# Mutations at the interface of a nanobody designed against human alsin

The starting design was a 125-residue nanobody (VHH) that lay against a largely helical surface of human alsin (ALS2), meeting it with CDR2 and CDR3.

Target sequence: GYIASLHELATTERRFYSKLSDIKSQILRPLLSLENLGTTTTVQLLQEVASRFSKLCYLIGQHGASLSSFLHGVKEARSLVILKHSSLFLDSYTEYCTSITNFLVMGGFQLLAKPAIDFLNKNQELLQDLSEVNDENTQLMEILNTLFFLPIRRLHNYAKVLLKLATCFEVASPEYQKLQDSSSCYECLALHLGRK

Starting nanobody: QVQLVETGGGLVQPGGSLRLSCTASGFTFTYYAMNWVRQAPGKGLEWLSGIQPKGSSTYYADSVKGRFTISRDNAKNTLYLQMNSLQPDDTAVYFCAKGGQYFDFFDSPDAFDIWGQGTQVTVSS

Modelled complex:
Amino acid sequence: GYIASLHELATTERRFYSKLSDIKSQILRPLLSLENLGTTTTVQLLQEVASRFSKLCYLIGQHGASLSSFLHGVKEARSLVILKHSSLFLDSYTEYCTSITNFLVMGGFQLLAKPAIDFLNKNQELLQDLSEVNDENTQLMEILNTLFFLPIRRLHNYAKVLLKLATCFEVASPEYQKLQDSSSCYECLALHLGRK
Amino acid sequence: QVQLVETGGGLVQPGGSLRLSCTASGFTFTYYAMNWVRQAPGKGLEWLSGIQPKGSSTYYADSVKGRFTISRDNAKNTLYLQMNSLQPDDTAVYFCAKGGQYFDFFDSPDAFDIWGQGTQVTVSS
């Protein structure tokens, strides 16, 4: 029912936050600490990816905390931040996806210098675990693409959970309409950002 | 010895402009994002602006967006803040602060461990 679907949203949001935090701390920060990472342009594009990733990670953490607070006894509808917090949250997703797309269009991870490629190869098992790629034969570049596009996959998940929440209300109710509209917004955004 | 030294503060009339400088030593300046932070009398720290290590992107708090411009000259190990359209609420001690190897939105004023001594900016008629 409604409470079970909110638990699912809160639990999966905290897990997603934890995964993004691990990517930031175990991959992005060490990678960007290397002195010979690549050309000036490549480094600048990757730095922007890391900055936008950190903003998205921060906002997801706040959203997870808000959902957890609602489940632990706060009875106000404020915990449905996804419904009410549309532009800032969605803009952060868009900004991040633009940054990773710009980086990849310019050659992406293939243009990194040898020390960076060596770091990524050394950490291939960790990258595969974080990206949740099941096929052990998957190449490093495909693993990296999967990893850095996890936020688009999360947008699809938001849309699905919001539809589940909507089924807990009468079809004619304002709550049903708001949840369905929000679900459509997330799905539309995910399709738009996925085509880039 | 890691040091950050701010200069360029002073007294200015409302509507006026100032340019702050921050000279860095003791670390490889071009590897680190840099920030400006201020503290008004009796108030907490307020983050104002940040800039990527190579200067490729800049970031601003809503309170200063459009009026302040951050820049850096990596050849001179110097960070700048151009402040235009100054108002009495801009009265504060202004600090530069060292960030990490990229601008991180998680970094808050309380988390910066390397700061300058600050430079006083006073806006009054």

Residues are numbered sequentially along each chain, without an antibody numbering scheme. In CDR2, Q52, P53, K54 and S56 gathered around target Q44 and Q47, while S57 and Y59 hydrogen-bonded to target E48. CDR3 residues Q101 to F106 made backbone hydrogen bonds to target Q47, S51 and S54 and laid aromatic rings on the surrounding surface. Within that stretch, D104 formed salt bridges with target K24 and R29.

All structures were predictions, and each effect on binding was inferred from a computed assessment of the interface rather than measured. Each candidate was made from, and compared with, the best design so far, called the incumbent.

## Candidate 1: F105Q

In CDR3, F105 rested against target S51 and K55, and its backbone hydrogen-bonded to target S54. When it became glutamine, the modelled interface deteriorated, and the starting design remained the incumbent. The candidate could not be placed on the target with confidence, so its contacts were unknown. A flexible amide was probably a poor substitute for the ring's broad, flat surface.

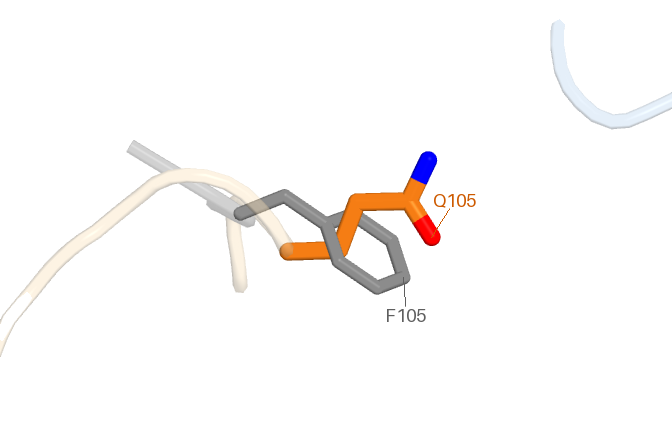
F105Q, with the previous binder overlaid on the new pose; close-ups show the old side chain in gray, the new one in orange and any target residues in blue. The close-ups each come from a single predicted structure, whose polar contacts are dashed; a bond that most other predictions lack is treated as absent in the text.

## Candidate 2: S56H

Histidine replaced S56, a small CDR2 residue that touched target Q44. The modelled interface deteriorated, so serine stayed. No reliable binding geometry emerged. The imidazole may have been too bulky so near the target helix, although there were no contacts to confirm this.

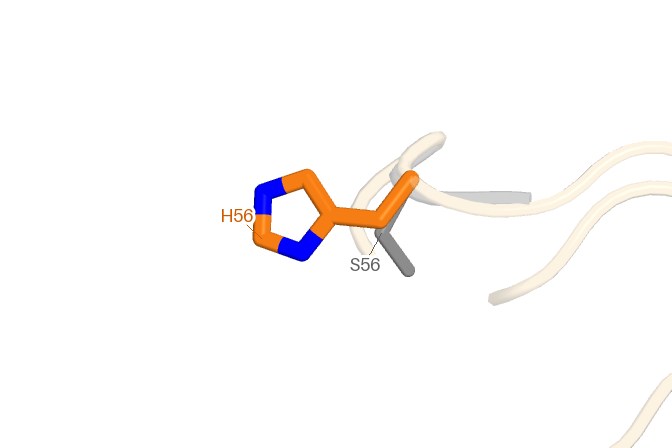
S56H, with the previous binder superimposed on the new pose.

## Candidate 3: F105H

This mutation put a smaller, more polar aromatic ring where binder F105 had met target S51 and K55. It caused the modelled interface to deteriorate and was dropped. The pose was too uncertain to interpret, but the result suggested that aromatic character alone was insufficient, and that ring size or hydrophobicity also mattered.

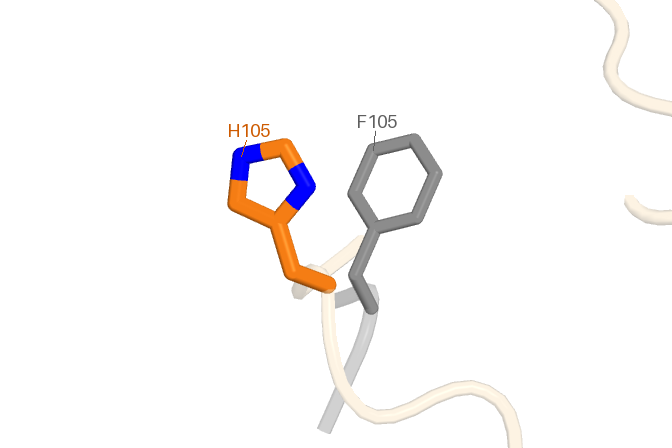
F105H, shown with the earlier binder laid over the new pose.

## Candidate 4: F105Y

Tyrosine added a hydroxyl to the binder ring that lay against target S51 and K55. The modelled interface improved greatly, and this candidate became the incumbent.

Y105 kept both contacts and the backbone hydrogen bond to target S54. It also packed against that serine and hydrogen-bonded to target R52, while binder D104 gained packing against target K24. Tyrosine probably suited this polar helix face because it preserved the six-membered ring while adding a hydrogen-bonding group.

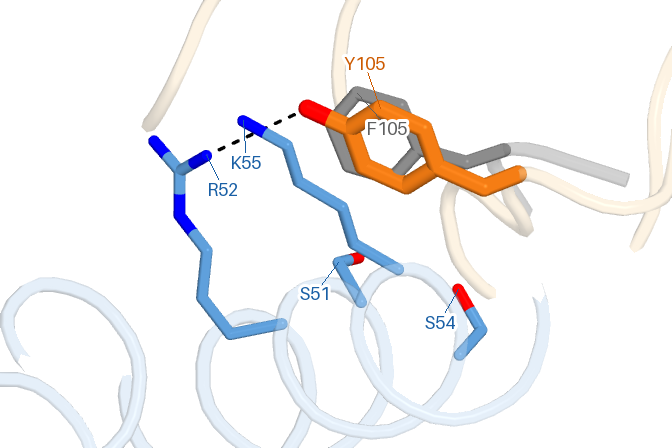
F105Y beside target S51, R52, S54 and K55.

## Candidate 5: Y105I

Binder Y105, which contacted target S51, R52, S54 and K55, was changed to isoleucine. A large deterioration of the modelled interface followed, and tyrosine was retained. The prediction gave no dependable pose. Isoleucine is hydrophobic but short and branched, so it probably could not reproduce the ring's reach or flat face.

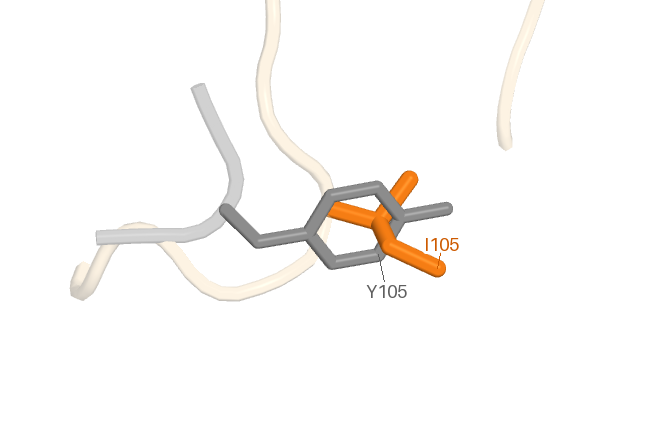
Y105I, with the previous binder aligned onto the new pose.

## Candidate 6: F103L

Leucine took the place of CDR3 residue F103, whose contact with the target was a backbone hydrogen bond to S51. The modelled interface deteriorated sharply, leaving the incumbent unchanged. The candidate's placement was uncertain, and the earlier contacts did not explain the loss, since leucine can make the same backbone bond. The phenyl ring may have supported the shape of the loop.

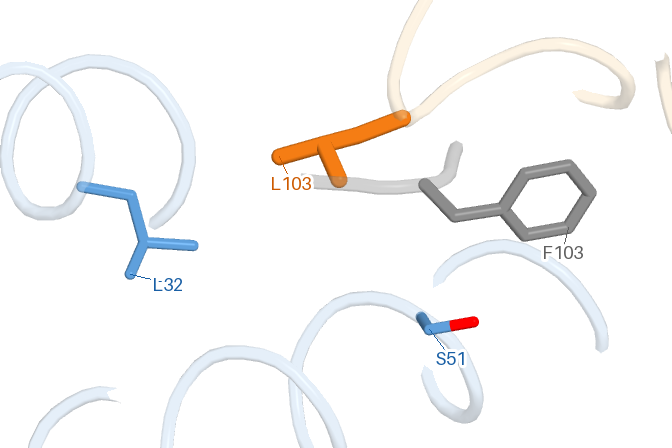
F103L with target L32 and S51.

## Candidate 7: Q101K

In CDR3, Q101 lay against target S33 and bonded through its backbone to target Q47. With lysine there, the modelled interface was essentially unchanged, and the mutation was not carried forward.

K101 kept the backbone bond but lost the contact with target S33. Elsewhere, binder Y59 and D104 gained packing against target S51 and R29, respectively, while binder P53 and Y105 lost theirs against target Q47 and S51. These shifts apparently offset one another.

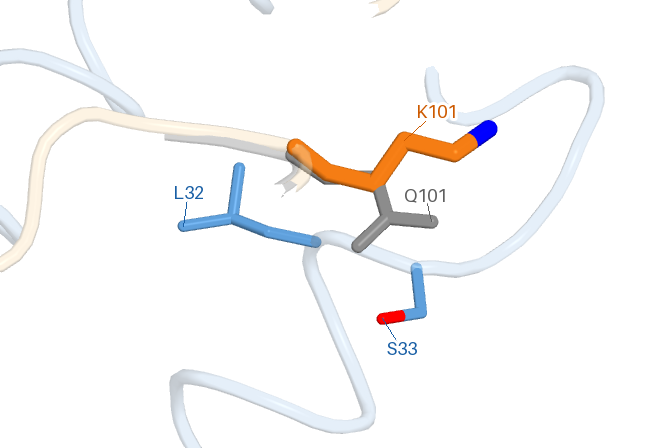
Q101K near target L32 and S33.

## Candidate 8: D107N

In the incumbent, CDR3 residue D107 formed a salt bridge with target R29. Asparagine kept nearly the same shape without the charge. The modelled interface deteriorated markedly, and aspartate was kept. Although no trustworthy pose was available, so large an effect from so small a change suggested that pairing a negative charge with target R29 was important.

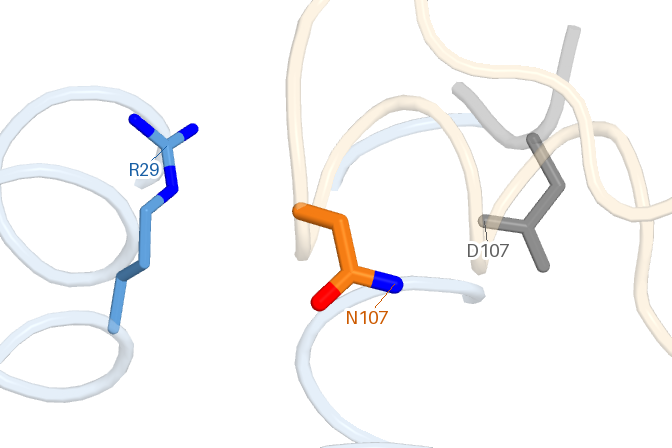
D107N and target R29, with the previous binder overlaid on the new pose.

## Candidate 9: Y59L

Binder Y59, a CDR2 residue hydrogen-bonded to target E48, was mutated to leucine. The modelled interface deteriorated severely, so the incumbent stood. The new contacts could not be assigned with confidence. Leucine lacks both the hydroxyl and the aromatic ring, and either loss might have been responsible.

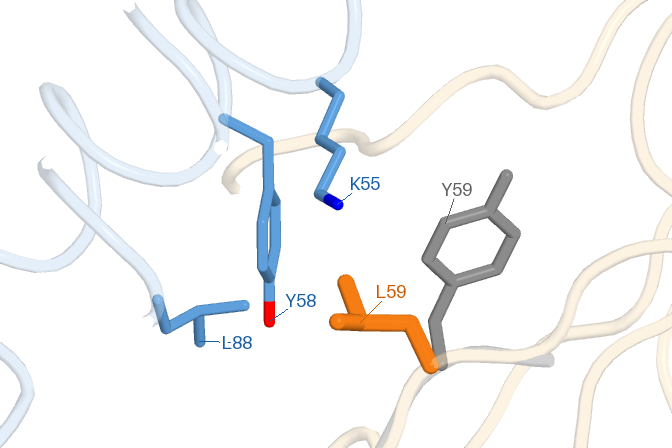
Y59L with target K55, Y58 and L88, the previous binder being superimposed on the new pose.

## Candidate 10: Q101R

Arginine replaced binder Q101, which touched target S33 and made a backbone hydrogen bond to target Q47. The modelled interface improved, giving a new incumbent that carried Q101R/F105Y.

R101 preserved those contacts, packed against target L32 and hydrogen-bonded to the backbone of target S33 and L34. Binder D104 gained packing against target R29, while binder S56 lost its contact with target Q44. Because lysine had made little difference, positive charge alone was an unlikely explanation. The guanidinium group, with its several hydrogen-bond donors, probably better matched the carbonyls exposed where the target helix gave way to a loop.

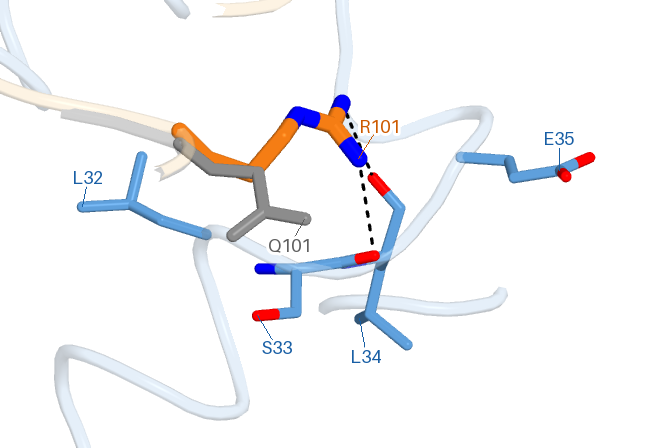
Q101R alongside target L32, S33, L34 and E35.

## Candidate 11: Y105Q

Glutamine was substituted for binder Y105, which now packed against target S54 and K55 and retained its backbone bond to the former. The result was a steep deterioration of the modelled interface, and tyrosine stayed.

Q105 made no persistent contact with the target. Binder Y102 and D104 lost packing against target R29, and D104 also against target K24. New packing by binder Q52, S56 and Y102 along the target's Q44 to S51 stretch evidently did not compensate. The ring thus appeared to help seat the neighbouring CDR3 residues. Its hydrogen bond to target R52 was already absent in the incumbent, so that bond may not fully explain the preference for tyrosine.

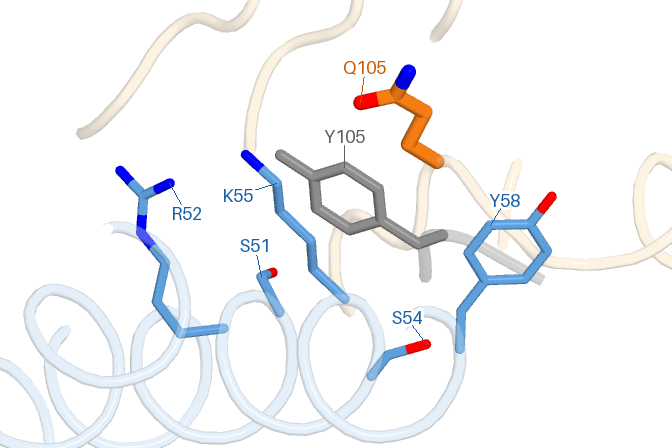
Y105Q among target S51, R52, S54, K55 and Y58.

## Candidate 12: K54S

Binder K54, which leaned on target Q44 from CDR2, was shortened to serine. This improved the modelled interface, and K54S joined Q101R/F105Y in the incumbent.

The serine still touched target Q44, and the only other change was a loss of packing between binder Y102 and target R29. The contacts therefore did not account for the gain. Possibly a short, neutral residue made the same contact without the cost of confining a long, charged one.

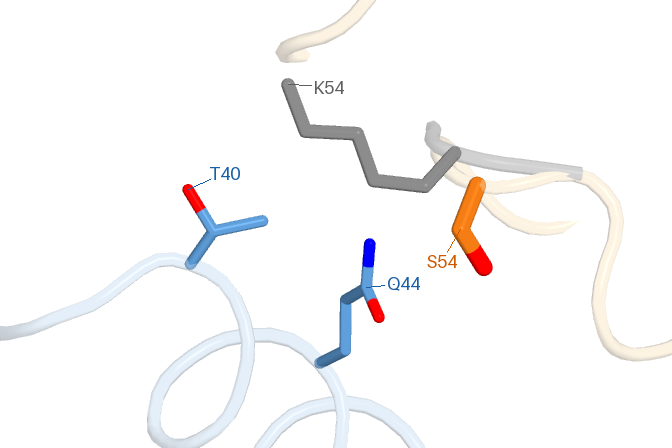
K54S next to target T40 and Q44.

## Candidate 13: Y31S

In CDR1, Y31 only grazed target E35 and Q47. On its replacement with serine, the modelled interface deteriorated, and the mutation was discarded.

S31 kept just a marginal contact with target Q47. Binder R101 gained a salt bridge to target E35, and binder Y105 regained packing against target S51. However, hydrogen bonds from binder Q52 to the target Q47 backbone and from binder S56 to target E48 disappeared, as did the packing of binder D104 against target R29. The tyrosine may have helped position the adjacent loops.

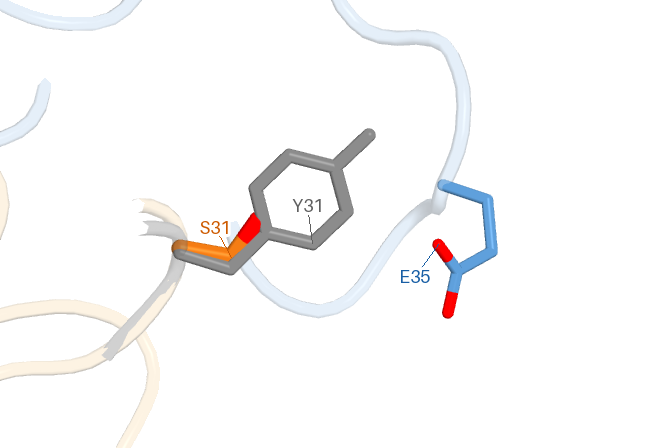
Y31S with target E35.

## Candidate 14: S57R

Arginine was introduced at binder S57, which hydrogen-bonded to target E48. The modelled interface deteriorated, and the incumbent was retained.

R57 packed against target E48 and formed a salt bridge with it, but also approached the positive charge of target R52. Binder Y105 gained contact with target S51, whereas binder Q52 and S56 lost their hydrogen bonds to the target Q47 backbone and E48, respectively. Repulsion and the disturbed CDR2 network probably outweighed the new salt bridge.

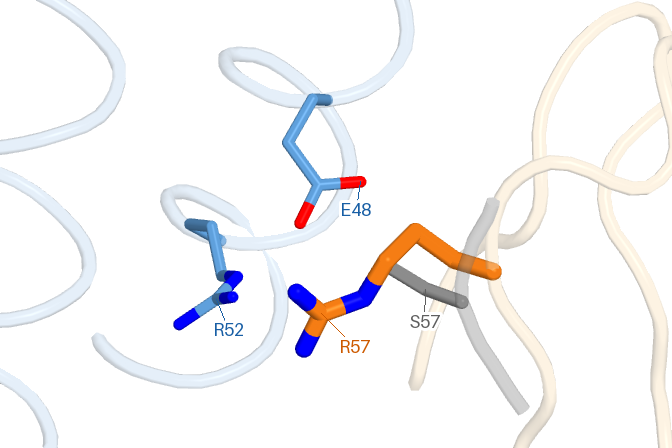
S57R beside target E48 and R52.

## The final design and what the target favored

The best design overall carried K54S/Q101R/F105Y. Its modelled interface was greatly improved over the start and was predicted with confidence.

Final nanobody: QVQLVETGGGLVQPGGSLRLSCTASGFTFTYYAMNWVRQAPGKGLEWLSGIQPSGSSTYYADSVKGRFTISRDNAKNTLYLQMNSLQPDDTAVYFCAKGGRYFDYFDSPDAFDIWGQGTQVTVSS

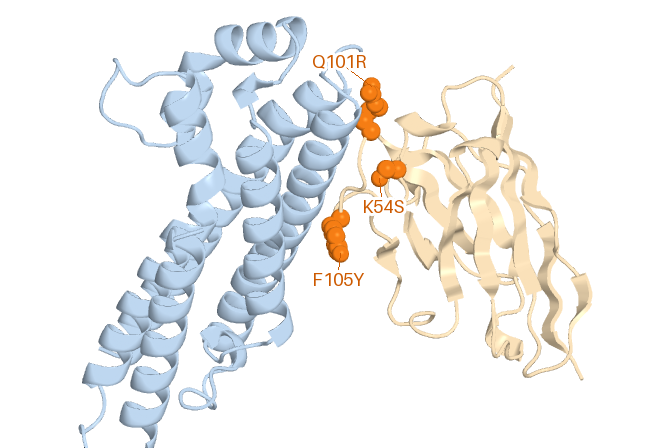
The whole final complex, with the target in pale blue, the binder in pale orange and side chains that differ from the start as orange spheres.

The predictions favored a CDR3 that bonded through its backbone to target Q47, S51 and S54, with binder Y102, Y105 and F106 covering the helical surface. Tyrosine was the preferred residue tested at position 105, ahead of phenylalanine, while glutamine, histidine and isoleucine fared poorly. Arginine suited position 101, where it reached the target backbone at L34. Acidic binder residues D104 and D107 paired with the basic patch of target K24 and R29, and neutralizing D107 was strongly disfavored.

In CDR2, the predictions favored small polar side chains, with serine at binder positions 54, 56 and 57. The last two joined binder Q52 in hydrogen-bonding to target E48. Changes to avoid included added bulk in this loop and a positive charge near target R52. The predictions also favored keeping binder Y31, Y59 and F103, whose replacement with smaller, non-aromatic residues was costly even though their side chains made little direct contact in the final model.